# Designing a nanobody against large ribosomal subunit protein bL21

Target, bacterial bL21: MYAVIKTGGKQYKVQPNDLVEVERIKGEPGTKIVFGEVLAIGDTGKIEVGSPFIKDSSVEAEIVDQYRGEKLTVFKMKRRKSYRRKKGHRQEITQVKINSIKN

Starting nanobody, numbered sequentially rather than by an antibody scheme: QVQLVESGGGLVQPGGSLRLSCAASGFTFSDNSMTWVRQAPGKGPEWIATIFSDGGAAYDDSTKGRFTISRDNAKNTLYLQMTSLKPEDTALYYCAKERYHGGVVIRDYPDYRGPGTQVTVSS

This is the structural model for those sequences.
């Protein structure tokens, strides 16, 4: 059984126990969250698709980590290369564990 | 400014029923997910249920089947119908507006909440 959820403007196909990186959601590791925007639920041979969301379905999850992604700049390889570093842009990322799909 | 005011609490015997209300103002109620949370003395907050803007709901397993969340968008009011009440349901009940659009609910960290209404289940 899987669900397709929408969060942070992106879609994720998820199953129970998956670790998923989503846009920052406020909370400490251990914080329980609910994703209410469920686009589809698939089970053996059947797919239910929302219009756009399946009503009364949700995906329960738990925050497991909070971190910022860094863009890697390959800088030290060249002494005088005019590699211009982009401005620091770190995406704030929340790692969640999918606990259950409710339908 | 966001304001949430809960009412309908009180003393009730085990097996009884109560209907809680939450009057909301200061935001577009119909566009927001709304949540009921309770907190017993000496315990952390406990998420009960969320109703999404499309009228769908999600429930914690401990109260599922006994509690029903609902909303009246014309009256800017959130409800919690509680039945088959147990002493373990004794707590301060408060409603909350979630910060995140798009149906994300933070169960243990409500963004905006009211002062709560006390429910006491005792014989």
């Amino acid at each position: 059984m899987y669900a397709v959820i929408k969060t942070g403007g992106k879609q994720y196909k998820v199953q129970p126990n998956d670790l998923v990186e989503v846009e920052r959601i406020k909370g400490e590791p251990g914080t329980k969250i609910v994703f209410g925007e469920v686009l589809a639920i698939g089970d053996t041979g059947k797919i239910e698709v929302g219009s756009p969301f399946i009503k009364d379905s949700s995906v329960e999850a738990e925050i497991v980590d909070q971190y910022r992604g860094e863009k890697l700049t390959v800088f030290k390889m060249k002494r005088r290369k005019s590699y211009r570093r982009k401005k620091g842009h770190r995406q704030e990322i929340t790692q969640v564990k999918i606990n259950s799909i409710k339908n | 400014q966001v304001q949430l005011v809960e009412s309908g609490g009180g003393l009730v015997q085990p097996g009884g029923s109560l209907r809680l209300s939450c009057a909301a103002s200061g935001f577009t109620f119909s566009d927001n997910s709304m949540t009921w949370v309770r907190q017993a003395p000496g315990k952390g907050p406990e998420w009960i249920a969320t109703i999404f803007s499309d009228g769908g709901a999600a429930y914690d397993d401990s109260t599922k089947g006994r509690f029903t969340i609902s909303r009246d968008n014309a009256k800017n009011t959130l409800y919690l119908q509680m039945t088959s009440l147990k002493p373990e349901d004794t707590a301060l009940y408060y409603c909350a507006k979630e910060r995140y659009h798009g149906g994300v609910v933070i169960r243990d960290y409500p963004d905006y909440r009211g002062p709560g209404t006390q429910v006491t289940v005792s014989s």

None of these binders has been made or tested, so every structure and binding effect is a prediction.

1. How does the Ser33Ala + Gly56Asn + Arg99Tyr + Gly102Asp variant stack up against the starting design? Far ahead in predicted binding, and it becomes the running best. In the binder's CDR3 loop, Tyr99 rests against target Lys26, where arginine put two positive charges close together, and Asp102 gains hydrogen bonds to target Thr7 and the Gly8 backbone. In CDR2, Asn56 settles against target Lys55, while binder position 33 has no steady contact before or after. No single change can take the credit.

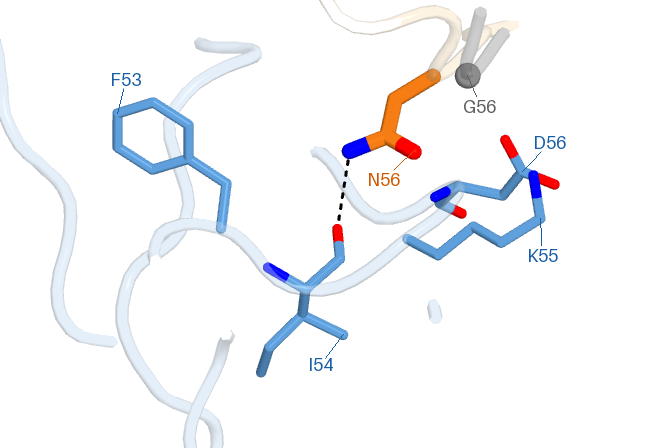
Gly56Asn beside target Phe53, Lys55 and Asp56, with the old side chain gray, the new one orange and target residues blue. Here and below, any dashes link polar atoms that lie close in one sampled model; only those that persist from model to model count as bonds in the text.

2. Which direction does predicted affinity move with Ile106Pro + Arg107Lys? Sharply downward. Binder Ile106 nestles against target Ile25, Lys26 and Ile33, whereas proline only skims the target strand from Thr31 to Ile33. Binder Lys107 keeps arginine's backbone hydrogen bond to target Lys32 and forms a salt bridge with target Glu60, so proline seems the likelier cause.

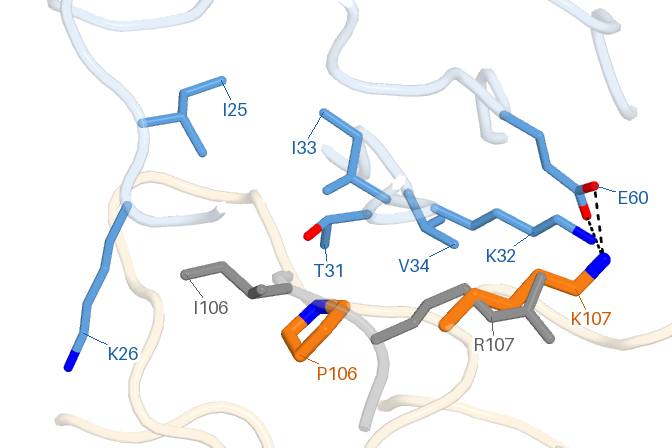
Ile106Pro + Arg107Lys near target Ile25, Lys32, Ile33 and Glu60.

3. Compared with the running best, does Glu98Thr + Ile106Pro improve binding? No, predicted binding declines. Neither residue at binder position 98 holds a steady contact. Proline again gives up isoleucine's hydrophobic fit, and binder Tyr100 loses its hold on target Ile25 and Lys26. The repeat suggests that this patch suits a longer nonpolar side chain than proline's rigid ring.

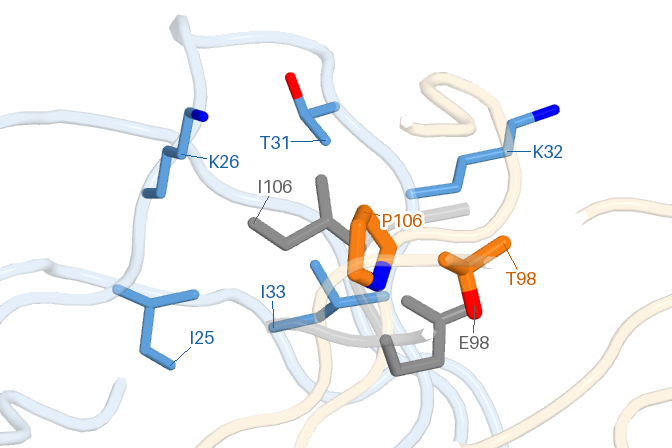
Glu98Thr + Ile106Pro with target Ile25, Lys26 and Ile33.

4. Is binding preserved in the Asn56Lys + Tyr100Arg variant? No, it is predicted to be greatly reduced. Binder residue 56 leaves target Lys55 to bond with the Gly36 backbone, and binder Ala57 loses its hydrogen bond to target Asp56. Binder Arg100 trades tyrosine's contacts with target Ile25 and Lys26 for a bond to the Arg24 backbone. Both changes add positive charge near basic target residues, a possible cost.

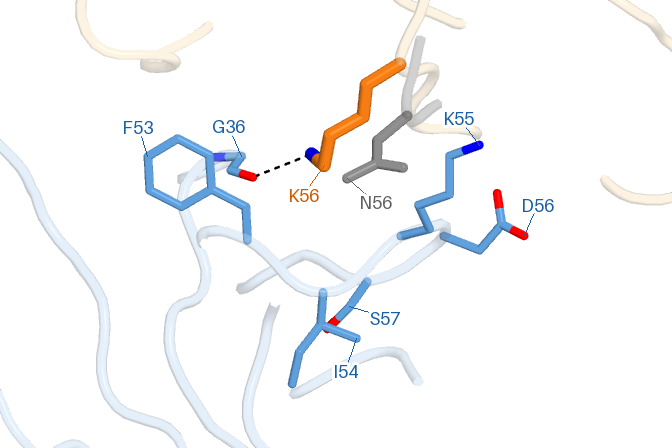
Asn56Lys among target Gly36, Phe53, Lys55 and Asp56.

5. Is the Asp102Asn + Val104Glu variant a weaker or stronger partner? Much weaker, by prediction. It has no reliable placement on the target, so its contacts are unknown. Binder Val104 normally lies against target Ile25 and Phe35, a greasy spot likely to reject a carboxylate, though replacing the hydrogen-bonded Asp102 may contribute.

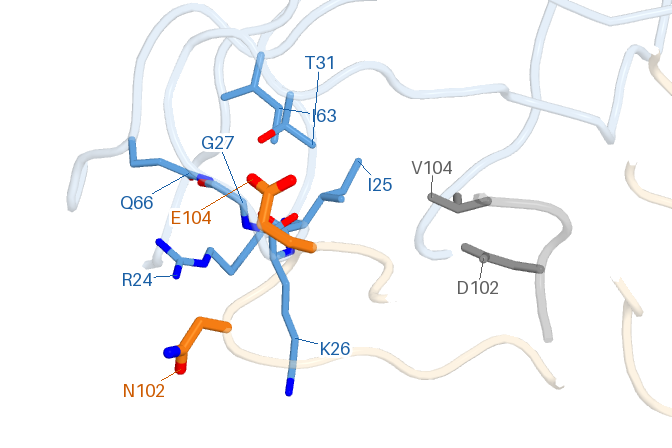
Asp102Asn + Val104Glu laid onto the earlier design's pose, with target Arg24, Ile25 and Lys26.

6. If the budget covers only variants that improve binding, does Phe52Gln + Asp102Gly qualify? It doesn't; computed binding falls steeply, and the complex becomes uncertain. The ring of binder Phe52 normally covers target Gly36, where the lack of a side chain exposes backbone. Since the starting design forms an interface with Gly102, losing that ring is the stronger suspect.

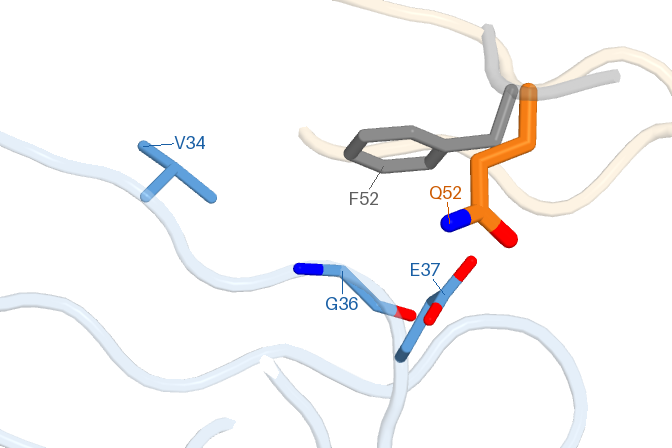
Phe52Gln laid onto the earlier design's pose, beside target Val34, Gly36 and Glu37.

7. How does Asn56Lys + Tyr99Arg + Val105Ile + Ile106Leu stack up against the running best? Far behind in predicted binding, with no dependable bound arrangement. The variant puts positive charges where the binder touches target Lys55 and Lys26, and reshapes the side chains beside target Ile33 and Val34. These effects cannot be separated.

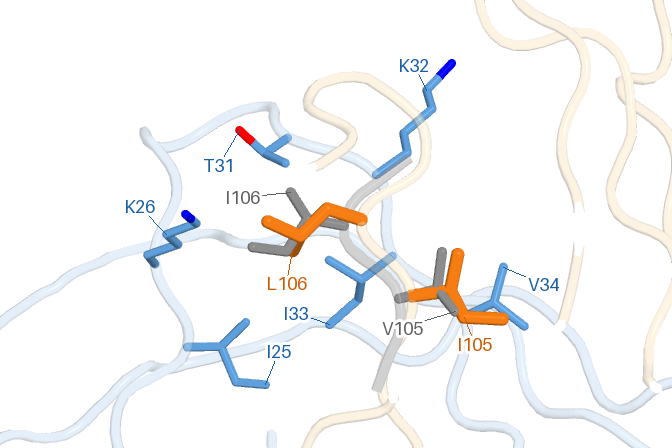
Val105Ile + Ile106Leu near target Ile25, Lys26, Ile33 and Val34.

8. Which way does modelled affinity move with Asp54Ala + Arg107Lys? Upward, and both changes join the running best. Binder Ala54 sits against target Phe53, which aspartate only grazes; a methyl group plausibly suits that ring better than a charge. Binder Lys107 keeps the contacts with target Lys32 and Val34 and adds a salt bridge to Glu60. Meanwhile, binder Asn56 shifts from target Lys55 to bond with the Gly36 backbone.

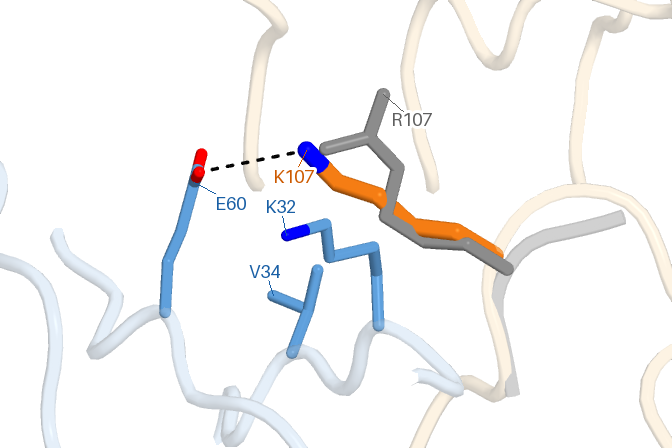
Arg107Lys with target Lys32, Val34 and Glu60.

9. Does the Tyr100Asp + Asp102Asn variant bind better than the running best? No, predicted binding declines. Binder Asp100 keeps neither tyrosine's contact with target Ile25 nor its bond to the Lys26 backbone, and binder Ile106 also slips off Ile25. Binder Asn102 fits against target Thr7 and Gly8, apparently without making up the loss.

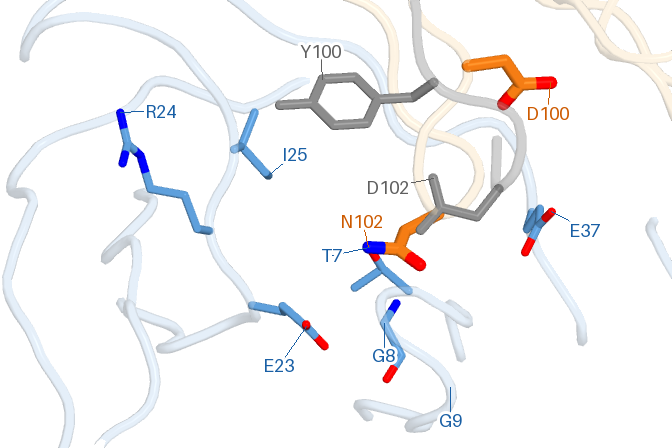
Tyr100Asp + Asp102Asn with target Thr7, Gly8, Arg24 and Ile25.

10. Is binding preserved with Asn56Phe + Tyr100Thr + Val104Leu + Lys107Tyr? No, the prediction is a large loss, with no trustworthy geometry. Binder Tyr107 cannot form the salt bridge to target Glu60, binder Phe56 has no polar side chain, and leucine may crowd valine's place at target Ile25 and Phe35. Any of these could matter, as could losing the ring at binder position 100.

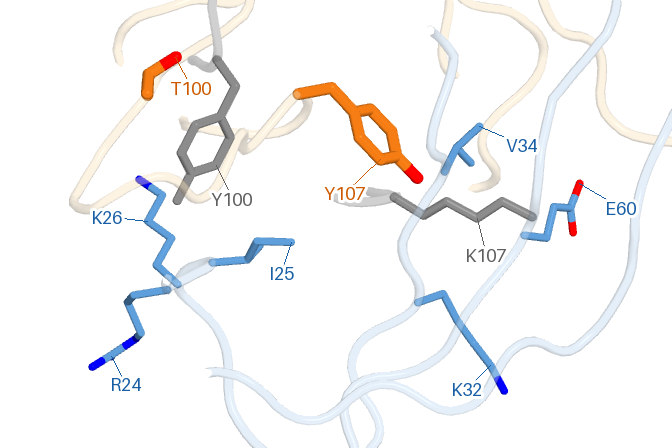
Tyr100Thr + Lys107Tyr laid onto the earlier design's pose, with target Ile25, Lys26, Lys32 and Glu60.

11. Is Ala57Leu + Tyr100Phe + Ile106Val + Lys107Ala a weaker or stronger partner? Far weaker, as modelled. Binder Val106 reaches target Ile33 but no longer Ile25 or Lys26. Binder Ala107 keeps its backbone bond to target Lys32 but loses Val34 and Glu60, and binder Leu57 and Phe100 find no lasting partners. Backbone pairing seems insufficient without side chains long enough to support it.

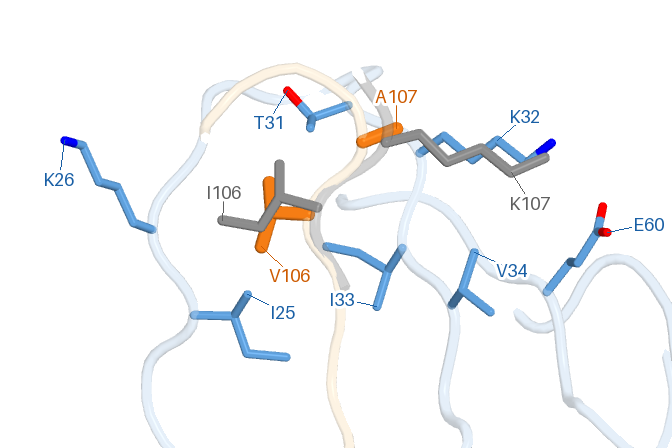
Ile106Val + Lys107Ala with target Ile25, Ile33, Val34 and Glu60.

12. With room only for better binders, does Phe52Ser + Tyr100Gln + Gly103Lys + Lys107Ile qualify? It doesn't; expected binding drops heavily, and the binder's position is unresolved. The changes remove aromatic contacts and the charge that pairs with target Glu60. Binder Gly103 also pairs backbone to backbone with target Gly36, where lysine may be hard to accommodate.

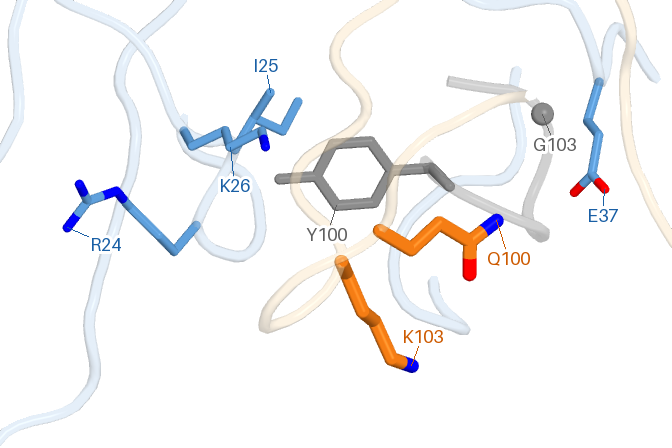
Tyr100Gln + Gly103Lys laid onto the earlier design's pose, with target Ile25, Lys26 and Glu37.

13. How does Asn56Lys + Lys107Arg compare with the running best? Far behind in computed binding, with contacts too uncertain to read. Arg107 is present in an earlier running best, so suspicion falls on binder Lys56. It replaces a small neutral residue at target Gly36 and Phe53 with a long cation near target Lys55, and every variant carrying it fares much worse.

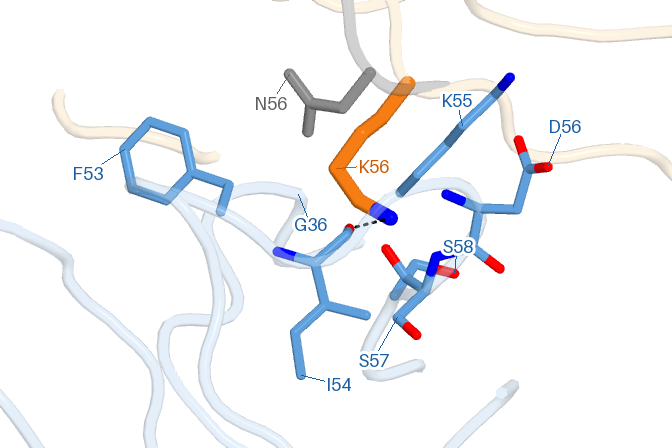
Asn56Lys beside target Gly36 and residues Phe53 through Ser58.

14. Which direction does predicted affinity move with Ala54Glu + Tyr99Arg? Nowhere much; it stays about level, and the running best stands. Binder Glu54 still leans on target Phe53, so charge is not forbidden there. Binder Arg99 replaces tyrosine's contact with a like charge near target Lys26, and the contacts do not explain why no clear cost appears.

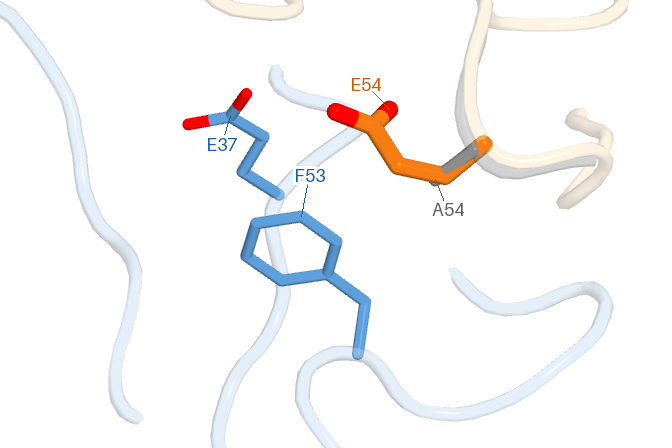
Ala54Glu with target Glu37 and Phe53.

15. Does Phe52Trp + Asp102Gly improve on the running best? No, modelled binding is on a par, and neither change is kept. Binder Trp52 covers target Gly36 and extends to Val34, while binder Gly102 gives up the bond to target Gly8. Either the larger ring offsets that loss, or neither change matters much.

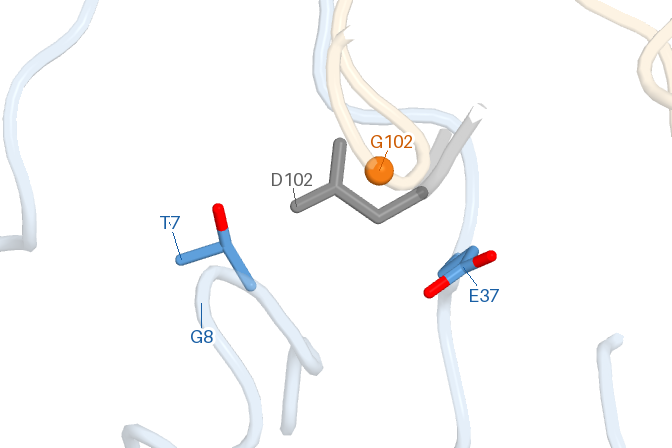
Asp102Gly near target Thr7, Gly8 and Glu37.

16. Is binding preserved in the Asn56Ser + Val105Ala variant? Yes, it is predicted to be essentially preserved, though the variant is not carried forward. Binder Ser56 loses contact with target Phe53 but still bonds to the Gly36 backbone. Binder residue 105 pairs with target Val34 through its backbone, which probably explains why alanine serves.

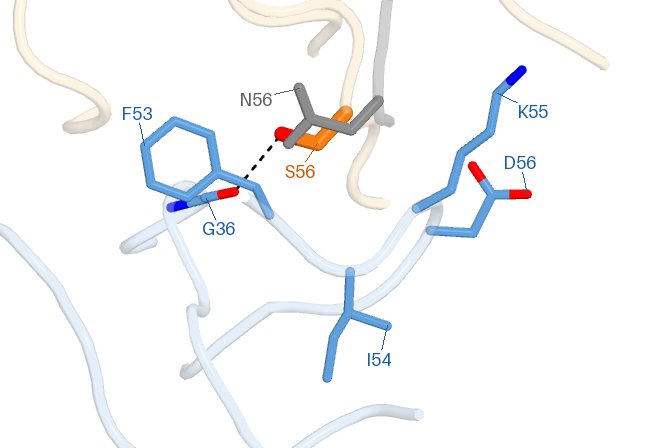
Asn56Ser with target Gly36, Phe53 and Lys55.

17. Is the Tyr100Arg + Tyr109Asp variant a weaker or stronger partner? Stronger, by prediction, and it becomes the running best. Binder Asp109 forms a salt bridge with target Lys26, which tyrosine merely rests against, and binder Asn56 and Ala57 gain contacts with target Lys55. Binder Arg100 gives up tyrosine's hold and only brushes target Arg24 to Lys26. The salt bridge is thus a plausible source of the gain, although no variant isolates it.

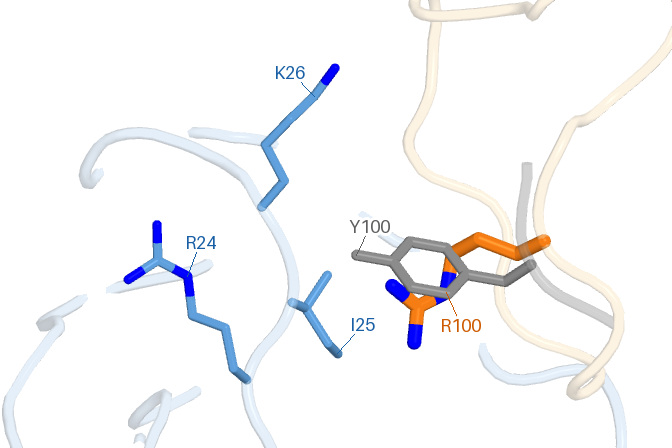
Tyr100Arg beside target Arg24, Ile25 and Lys26.

The best design overall is variant 17, which carries Ser33Ala + Asp54Ala + Gly56Asn + Arg99Tyr + Tyr100Arg + Gly102Asp + Arg107Lys + Tyr109Asp. Its interface is confidently modelled, and its predicted binding is far better than the starting design's.

Its sequence: QVQLVESGGGLVQPGGSLRLSCAASGFTFSDNAMTWVRQAPGKGPEWIATIFSAGNAAYDDSTKGRFTISRDNAKNTLYLQMTSLKPEDTALYYCAKEYRHDGVVIKDDPDYRGPGTQVTVSS

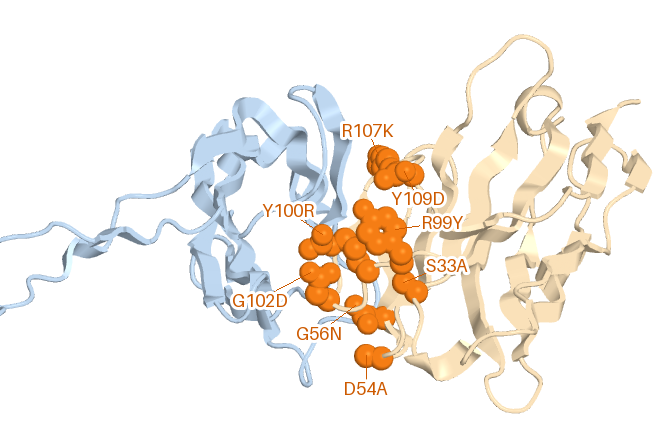
The whole final complex, with the target pale blue, the binder pale orange and side chains that differ from the start as orange spheres.

The predictions favor a binder whose CDR3 backbone, at positions 103, 105 and 107, pairs with target Gly36, Val34 and Lys32. Between those positions they favor nonpolar side chains: Val104 against target Ile25 and Phe35, and Ile106 against target Ile25 and Lys26. Complementary charges flank this core, with binder Lys107, Asp109 and Asp61 meeting target Glu60, Lys26 and Lys102, respectively. In CDR2, they favor an aromatic ring at 52 over target Gly36 and a small, neutral hydrogen-bonding residue at 56.

Binder positions 54, 99, 100, 102 and 105 each accept more than one residue in some combination. The changes to avoid, all inferred from variants with several changes, are lysine at 56, proline or a shorter side chain at 106, a charge at 104, bulk at 103, and loss of the ring at 52 or the positive charge at 107.